# Reviewing a nanobody interface with UPF0235 protein KKY_3248

The nanobody covers a surface of the Devosiaceae UPF0235 protein KKY_3248 made up of its N-terminal segment, neighbouring strands and loops, and one side of a helix near the C-terminus.

Target sequence, possibly a single domain: MTGPTFYTLLADGARVGLRVTPNADANRIEGARIRADGACLLAVRVCAPPDKGAANTAVIALLAKALSLPKSALTLASGQTSRTKVILVRGEPGPLFSALESLAAR

Starting nanobody: EVQLVESGGGLVQTGDSLRLSCAASGSDVSGYAMAWFRQAPGKQRELVARVNLLGYTIYADFAKVRFTISRDTAKQTVYLQMSSLRPEDTAVYYCAVTIDFTLYWGQGTQVTVSS

Computed backbone of the complex, before any changes:
Amino acid sequence: MTGPTFYTLLADGARVGLRVTPNADANRIEGARIRADGACLLAVRVCAPPDKGAANTAVIALLAKALSLPKSALTLASGQTSRTKVILVRGEPGPLFSALESLAAR
Amino acid sequence: EVQLVESGGGLVQTGDSLRLSCAASGSDVSGYAMAWFRQAPGKQRELVARVNLLGYTIYADFAKVRFTISRDTAKQTVYLQMSSLRPEDTAVYYCAVTIDFTLYWGQGTQVTVSS
């Protein structure tokens, strides 16, 4: 439950690591996962297909809603064509810490 | 590559206090959360406490009152102050850090609390 962290907290935000499953049955954040290679990522499912950036748009919308932030506070930092993505989130670190920890538990 | 070395474990009596230390080397860990986990024989490894670069902490329920995590970023070291120790706290205690989403562990230090 309270395990390794899928994010790095910064003074003005956070870097968040995601593992994304596109073409899923629902848009859902499924909590933190440790992969076989030791990577600690937030598991995310989106209905959108992977092509033309639709999945990336859906991921940003889902995460922004979960963090109670506008989409403009979130930027795809890496993984444009990869299921392993890094999102840069701008925001106050205290509220972000609380919100991100609540996502880990799902 | 980062290396984590725990120290401070040992055999103590119920009610004693003990301070564990974990020194990091090989990489600068000041920007990442560091944590203590423990594993008793036959049980799953469980989080004890975690502290991030800004000082925010998470504690397991069993640790909230009796244990305190802290860090000294200049020394690249994280501490676990344990008080009012009980036999149930007997375990190998592991230091951990997540760097760029990769989890690194120390080798662990044994804490044994006798009745």

Numbering is sequential along each chain and follows no antibody scheme. Nothing here is measured in a lab: the structures and the effect of every step are computational predictions.

At the start, the binder's CDR2 lies against target Leu9 and the helix bearing Pro93, Gly94, Phe97 and Glu101. CDR3 meets the target's N-terminal segment and strands. Each step mutates the current lead and is compared with it.

## 1. Positions 31 and 54

With serine in place of Gly31 in CDR1 and phenylalanine in place of Leu54 in CDR2, predicted affinity increases. Ser31 only grazes target Thr8, as glycine does. Phe54 keeps leucine's contacts with target Leu9 and Pro93 and also reaches Leu10 and Ala11. This wider nonpolar coverage may outweigh the loss of binder Tyr56's hydrogen bond to the target's Gly94 backbone. Both mutations carry forward.

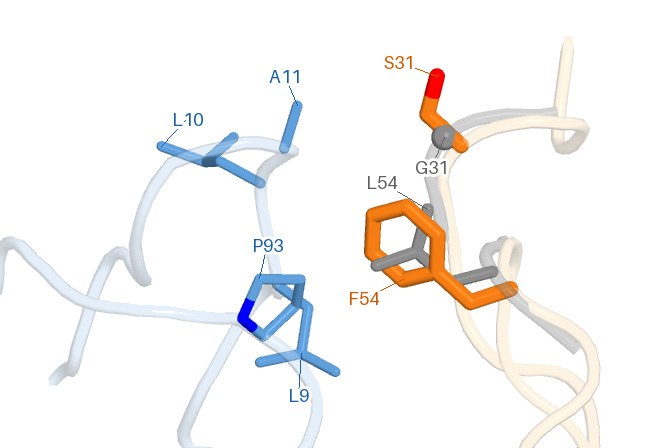
Phe54 and Ser31 in place of leucine and glycine near target Leu9, Leu10, Ala11 and Pro93, with old side chains gray, new ones orange and target residues blue. Dashes in these pictures mark polar contacts in a single prediction; the text goes by what most predictions agree on, which may be fewer bonds.

## 2. Positions 31 and 101

Arginine in place of Ser31 and leucine in place of CDR3's Phe101 send computed binding sharply down. The model cannot place this variant reliably. In the current lead, Phe101 nestles among target Phe6, Tyr7, Arg15, Val16, Gly17, Leu41 and Val86, with a backbone hydrogen bond to Cys40. Leucine may fill that largely hydrophobic site poorly, though the arginine could also contribute. Neither is kept.

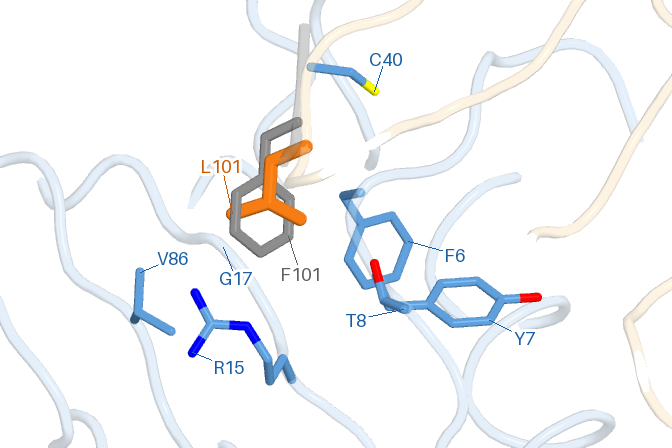
Leucine in place of Phe101, with target Phe6, Tyr7, Gly17, Cys40 and Val86.

## 3. Positions 56 and 102

Phenylalanine in place of Tyr56 in CDR2, with arginine in place of Thr102 in CDR3, is predicted to be advantageous. Phe56 retains the packing against target Leu9, Gly94 and Phe97 and adds Pro93, so this nonpolar patch seems not to need a hydroxyl. Where threonine only brushes target Gly38 and Ala39, the longer arginine hydrogen-bonds to the Asp37 backbone. Either could help, and both enter the current lead.

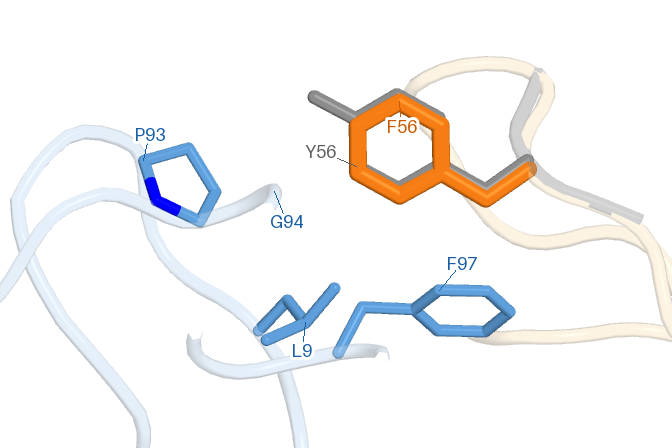
Phenylalanine in place of Tyr56, beside target Leu9, Pro93, Gly94 and Phe97.

## 4. Positions 31, 54 and 103

For leucine in place of both Ser31 and Phe54, plus phenylalanine in place of CDR3's Leu103, the predicted effect is strongly negative. Leu31 still just skims target Thr8, and Leu54 gives up target Leu10. Phe103 covers target Gly3 as well as Pro4, but leucine's backbone hydrogen bond to Gly38 disappears. Binder Arg50 also loses its bond to the target's Gly3 backbone, suggesting a disturbed fit along the N-terminus. The current lead stands.

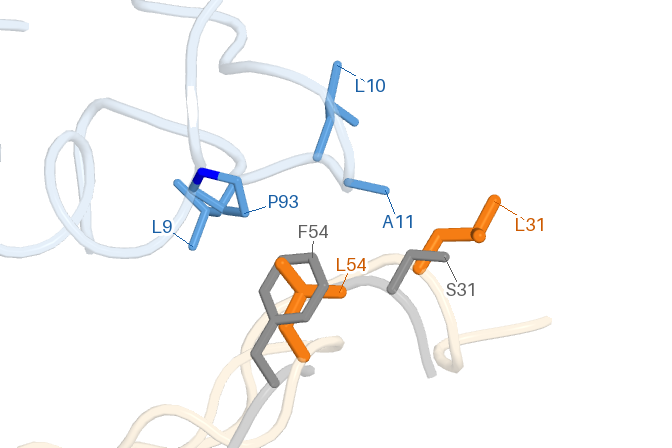
Leucines in place of Phe54 and Ser31, near target Leu9, Leu10, Ala11 and Pro93.

## 5. Positions 52 and 103

Predicted affinity decreases steeply with isoleucine in place of Asn52 in CDR2 and phenylalanine in place of Leu103. Asparagine makes only glancing contact with target Leu9 and Phe97, whereas isoleucine packs against both and Tyr7. Phe103 again gains target Gly3 and drops the Gly38 hydrogen bond, while binder Phe101 loses target Arg15. Those losses may matter, but the contacts do not clearly explain so large a fall. The pair is set aside.

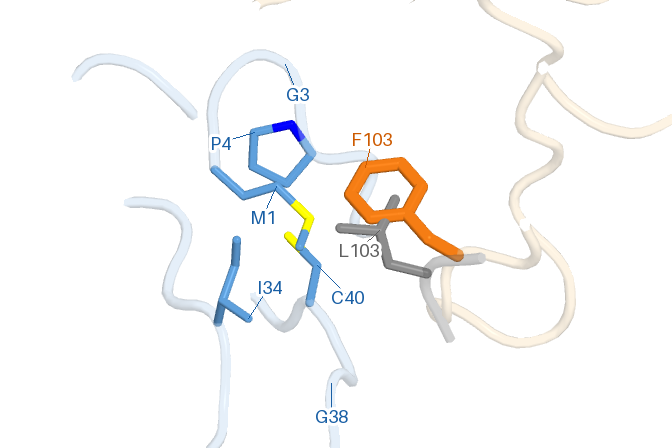
Phenylalanine in place of Leu103, near target Met1, Gly3, Pro4 and Gly38.

## 6. Positions 52, 53, 56 and 58

Tyrosine in place of each of Asn52, Leu53 and Ile58, with leucine in place of Phe56, is predicted to be very damaging. Tyr52 rests on target Leu9, and Tyr53 shifts to Leu10 and hydrogen-bonds to the Ala11 backbone. However, Leu56 loses the target helix, and Tyr58 keeps Phe97 but not Glu101. The new contacts probably cannot repay that looser hold on the helix. None of this CDR2 remodelling is kept.

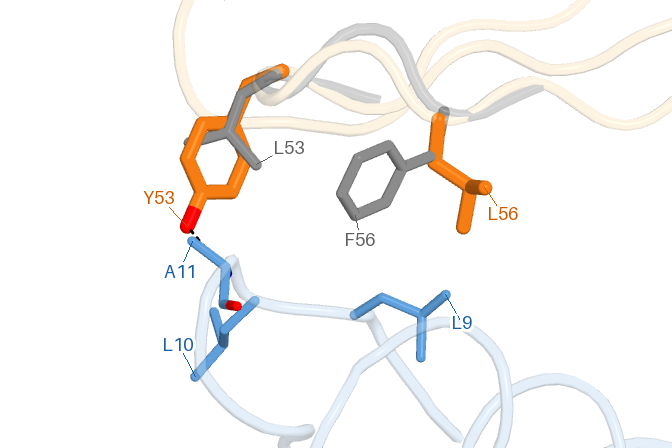
Leucine in place of Phe56 and tyrosine in place of Leu53 near target Leu9, Leu10 and Ala11, with the old binder overlaid on the new pose.

## 7. Positions 32, 53 and 54

Computed binding goes up with asparagine in place of CDR1's Tyr32, glycine in place of Leu53 and leucine in place of Phe54. Asn32 and Gly53 surrender their predecessors' contacts with target Thr8 and Leu9, while Leu54 covers the same residues as phenylalanine. Elsewhere, binder Arg50 gains a hydrogen bond to the target's Thr2 backbone, and binder Arg102 meets target Ala39. Less bulk may let the loops settle better, although no single mutation can be credited. All three carry forward.

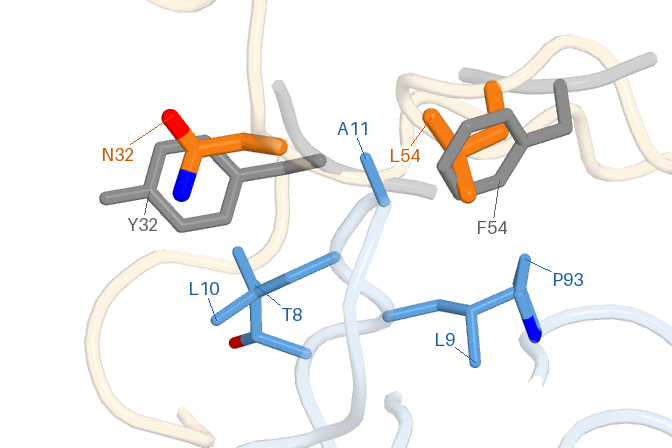
Leucine in place of Phe54 and asparagine in place of Tyr32, with target Thr8 to Ala11 and Pro93.

## 8. Positions 31 and 53

Glycine in place of Ser31 and isoleucine in place of Gly53 have a strongly negative predicted effect. Gly31 loses serine's light touch on target Thr8 and Leu9, and Ile53 scarcely reaches Leu9. Binder Leu54 parts from target Leu10, and the new bond to Thr2 goes. A branched side chain at 53 may unsettle the loop while offering little packing. The current lead is unchanged.

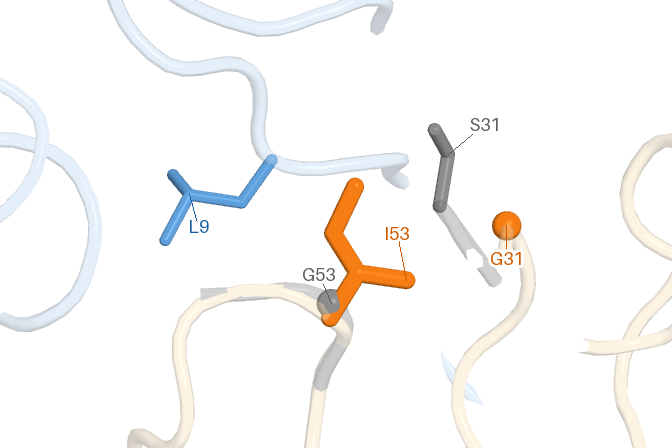
Glycine in place of Ser31 and isoleucine in place of Gly53, near target Leu9.

## 9. Positions 100 and 102

With glutamine in place of Asp100 and glutamate in place of Arg102, both in CDR3, predicted affinity decreases. Gln100 loses aspartate's marginal contact with target Arg15. Arg102 by now forms a salt bridge as well as a backbone hydrogen bond with target Asp37. Glu102 still lies against target Ala39 but puts negative charge beside that aspartate, so repulsion is the likely cost. Both mutations are dropped.

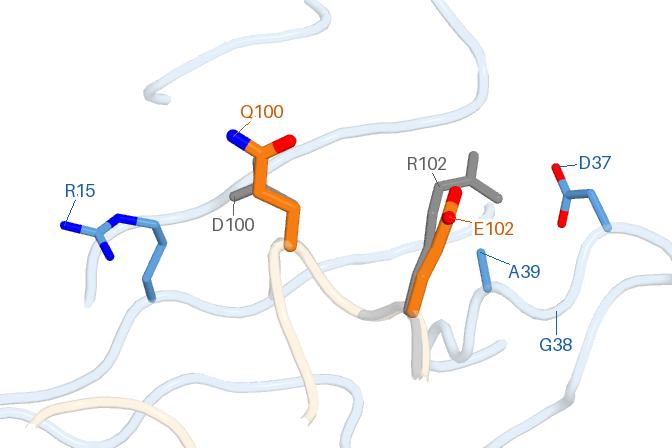
Glutamate in place of Arg102 and glutamine in place of Asp100, with target Arg15, Asp37, Gly38 and Ala39.

## 10. Positions 50 and 101

Asparagine in place of CDR2's Arg50, together with tyrosine in place of Phe101, drives computed binding far down. No dependable binding arrangement emerges. In the current lead, Arg50 hydrogen-bonds to the backbone of target Thr2 and Gly3 and pairs with target Glu101; asparagine lacks both its reach and its charge. Tyrosine's hydroxyl may also suit the nonpolar site around binder position 101 poorly. Neither is adopted.

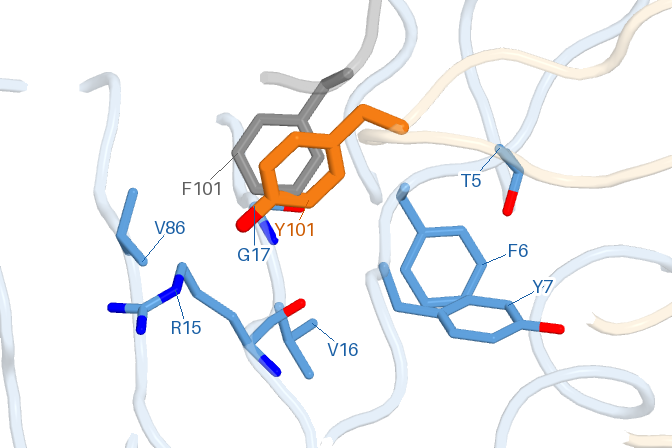
Tyrosine in place of Phe101, among target Phe6, Tyr7, Val16, Gly17 and Val86.

## 11. Positions 54 and 101

The predicted effect of phenylalanine in place of Leu54 and threonine in place of Phe101 is severely negative. Again the docking is too uncertain to read contacts from. Earlier leads accommodate Phe54, so suspicion falls on threonine, which is small and polar for the space between target Phe6, Val16 and Leu41. The current lead remains.

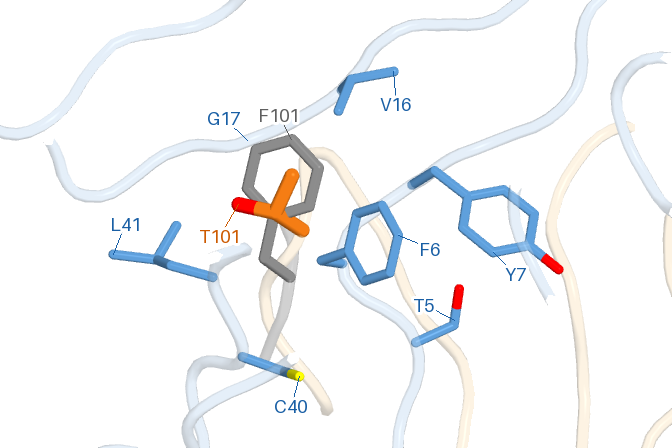
Threonine in place of Phe101, with target Phe6, Tyr7, Val16, Cys40 and Leu41.

## 12. Positions 31, 52, 98 and 103

With leucine in place of Ser31, isoleucine in place of Asn52, serine in place of CDR3's Thr98 and phenylalanine in place of Leu103, predicted affinity increases. Leu31 stays peripheral. Ile52 extends from target Leu9 to Tyr7 and Phe97, and Phe103 from Pro4 to Gly3. Ser98 turns threonine's faint contacts into packing against target Pro4 and hydrogen bonds with Thr5, including its backbone. Binder Arg50 bonds to target Met1 instead of Thr2.

All but Ser98 appear in the unfavorable steps 4 or 5, so context seems to matter. Ser98 or the smaller residues from step 7 may make room, and Leu103's bond to target Gly38 is already absent, leaving less to lose. All four join the current lead.

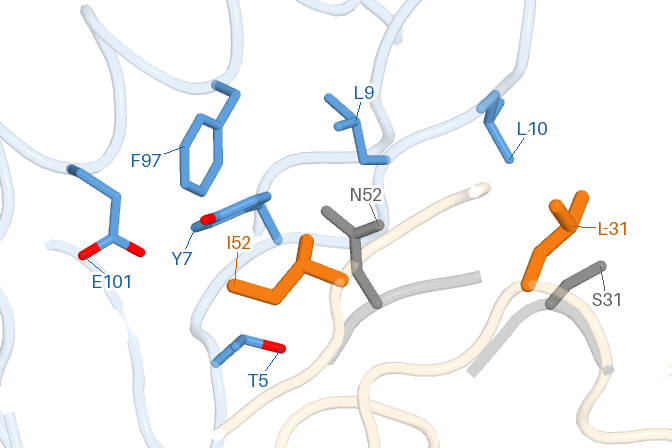
Isoleucine in place of Asn52 and leucine in place of Ser31, with target Tyr7, Leu9, Leu10 and Phe97.

## 13. Positions 102 and 103

Threonine in place of Arg102 and leucine in place of Phe103 are predicted to be highly damaging. These are the starting residues. Thr102 cannot form the salt bridge with target Asp37, and Leu103 leaves target Gly3 and only grazes Pro4 and Gly38. Binder Arg50 regains its salt bridge with target Glu101 but releases Met1. CDR3 appears to lose both charge pairing and packing, and the current lead holds.

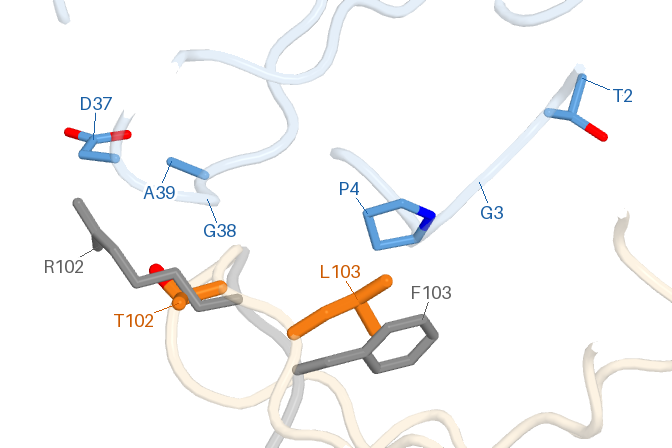
Leucine in place of Phe103 and threonine in place of Arg102, near target Gly3, Pro4 and Asp37 to Ala39.

## 14. Positions 50, 58, 101 and 103

Computed binding goes down heavily with tyrosine in place of Arg50, tryptophan in place of Ile58 and asparagine in place of both Phe101 and Phe103. The prediction settles on no trustworthy complex. Small polar amides replace the rings that meet the target's strands and N-terminus, while CDR2 loses a charge and gains bulk. Any of these could be responsible, and none is retained.

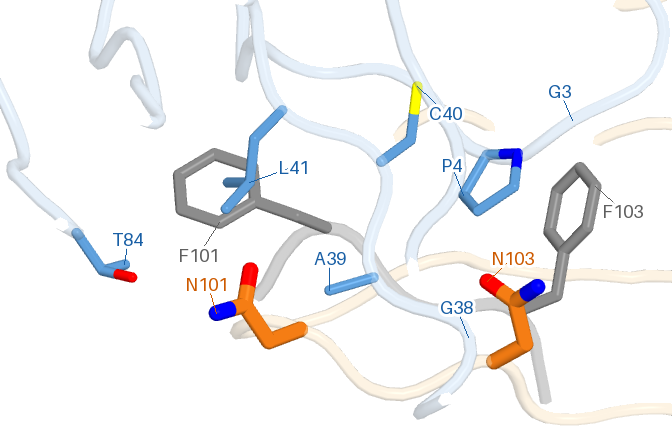
Asparagines in place of Phe101 and Phe103 near target Gly3, Pro4, Cys40 and Leu41, with the variant superposed on the earlier design's pose.

## 15. Positions 33 and 58

Glycine in place of CDR1's Ala33, with leucine in place of Ile58, brings a large decrease in predicted affinity. Gly33 loses a slight contact with target Thr5. Isoleucine sits against target Phe97 and Glu101, but leucine only brushes Glu101. Binder Ser98 also loses its bond to the target's Thr5 backbone. Side-chain shape at 58 may matter, or glycine may loosen CDR1. Both are discarded.

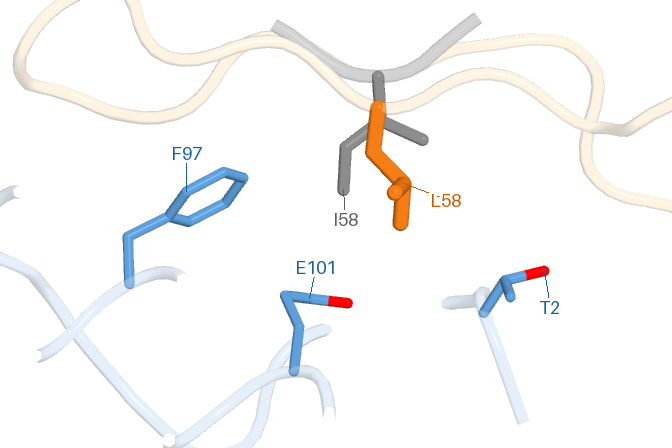
Leucine in place of Ile58, with target Thr2, Phe97 and Glu101.

## 16. Positions 53 and 58

For leucine in place of Gly53 and valine in place of Ile58, the predicted effect is strongly negative. Leu53 gains packing against target Leu10, and Val58 retains isoleucine's partners, so local contacts do not explain the result. Farther away, binder Phe37, Arg50 and Ser98 lose target Thr2, Met1 and Pro4 respectively, hinting at a shifted fit. The current lead stays.

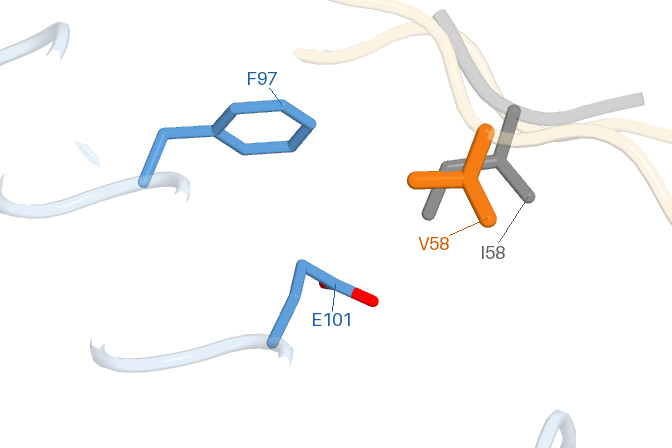
Valine in place of Ile58, beside target Phe97 and Glu101.

## 17. Positions 29, 53 and 103

Isoleucine in place of CDR1's Val29, tyrosine in place of Gly53 and methionine in place of Phe103 lower computed binding greatly. Position 29 stays clear of the target. Tyr53 spreads over target Leu9, Leu10 and Ala11, and Met103 keeps Gly3 and Pro4. Yet binder Ile52 loses target Tyr7, and hydrogen bonds from binder Arg50 and Ser98 to target Met1 and Thr5 disappear. Bulk at 53 may displace its neighbours, or methionine may support the N-terminus less well. None carries forward.

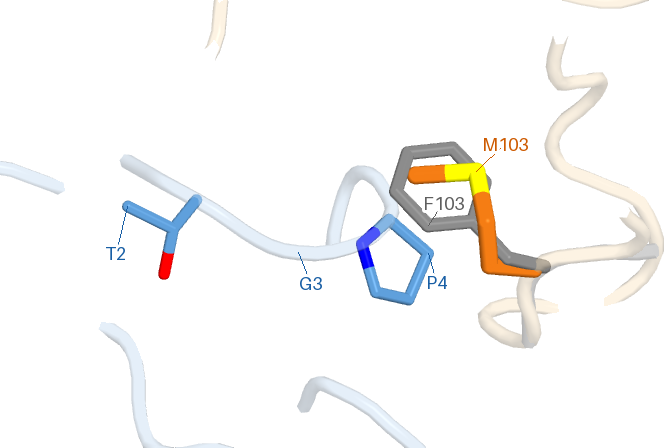
Methionine in place of Phe103, with target Thr2, Gly3 and Pro4.

## The resulting design

The best design overall comes from step 12, with a confidently modelled interface and predicted binding far above the start. It differs by Leu31, Asn32, Ile52, Gly53, Phe56, Ser98, Arg102 and Phe103.

Final nanobody: EVQLVESGGGLVQTGDSLRLSCAASGSDVSLNAMAWFRQAPGKQRELVARVIGLGFTIYADFAKVRFTISRDTAKQTVYLQMSSLRPEDTAVYYCAVSIDFRFYWGQGTQVTVSS

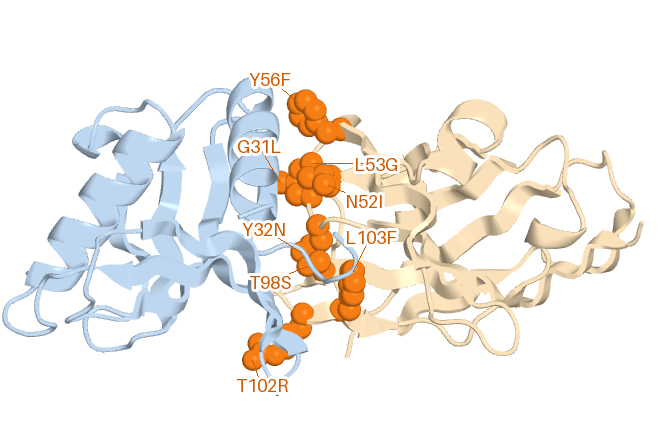
The final complex, with the target pale blue, the binder pale orange and side chains that differ from the start as orange spheres.

## What the predictions favor

Mutations always come in groups here, so preferences at single positions are inferences.

Against the target's strands, the predictions favor phenylalanine at binder position 101, packed among Phe6, Tyr7, Val16, Gly17, Leu41 and Val86 and bonded to the Cys40 backbone. Every variant replacing it, whether with leucine, tyrosine, threonine or asparagine, lacks a reliable modelled complex.

Across target Leu9 and the helix, they favor the hydrophobic binder residues Ile52, Phe56 and Ile58. Leucine and phenylalanine each appear in leads at position 54. Along the target's N-terminus, they favor Arg50 and a small Ser98 for hydrogen bonding, with Phe103 over target Gly3 and Pro4. Beside target Asp37, they favor a positive Arg102.

The predictions argue against negative charge at binder position 102, replacing Ile58, and restoring bulk at 53 once glycine is there. Extra local packing often accompanies lower predicted affinity when the hold on the target's N-terminus slips, so each mutation needs judging across the whole interface.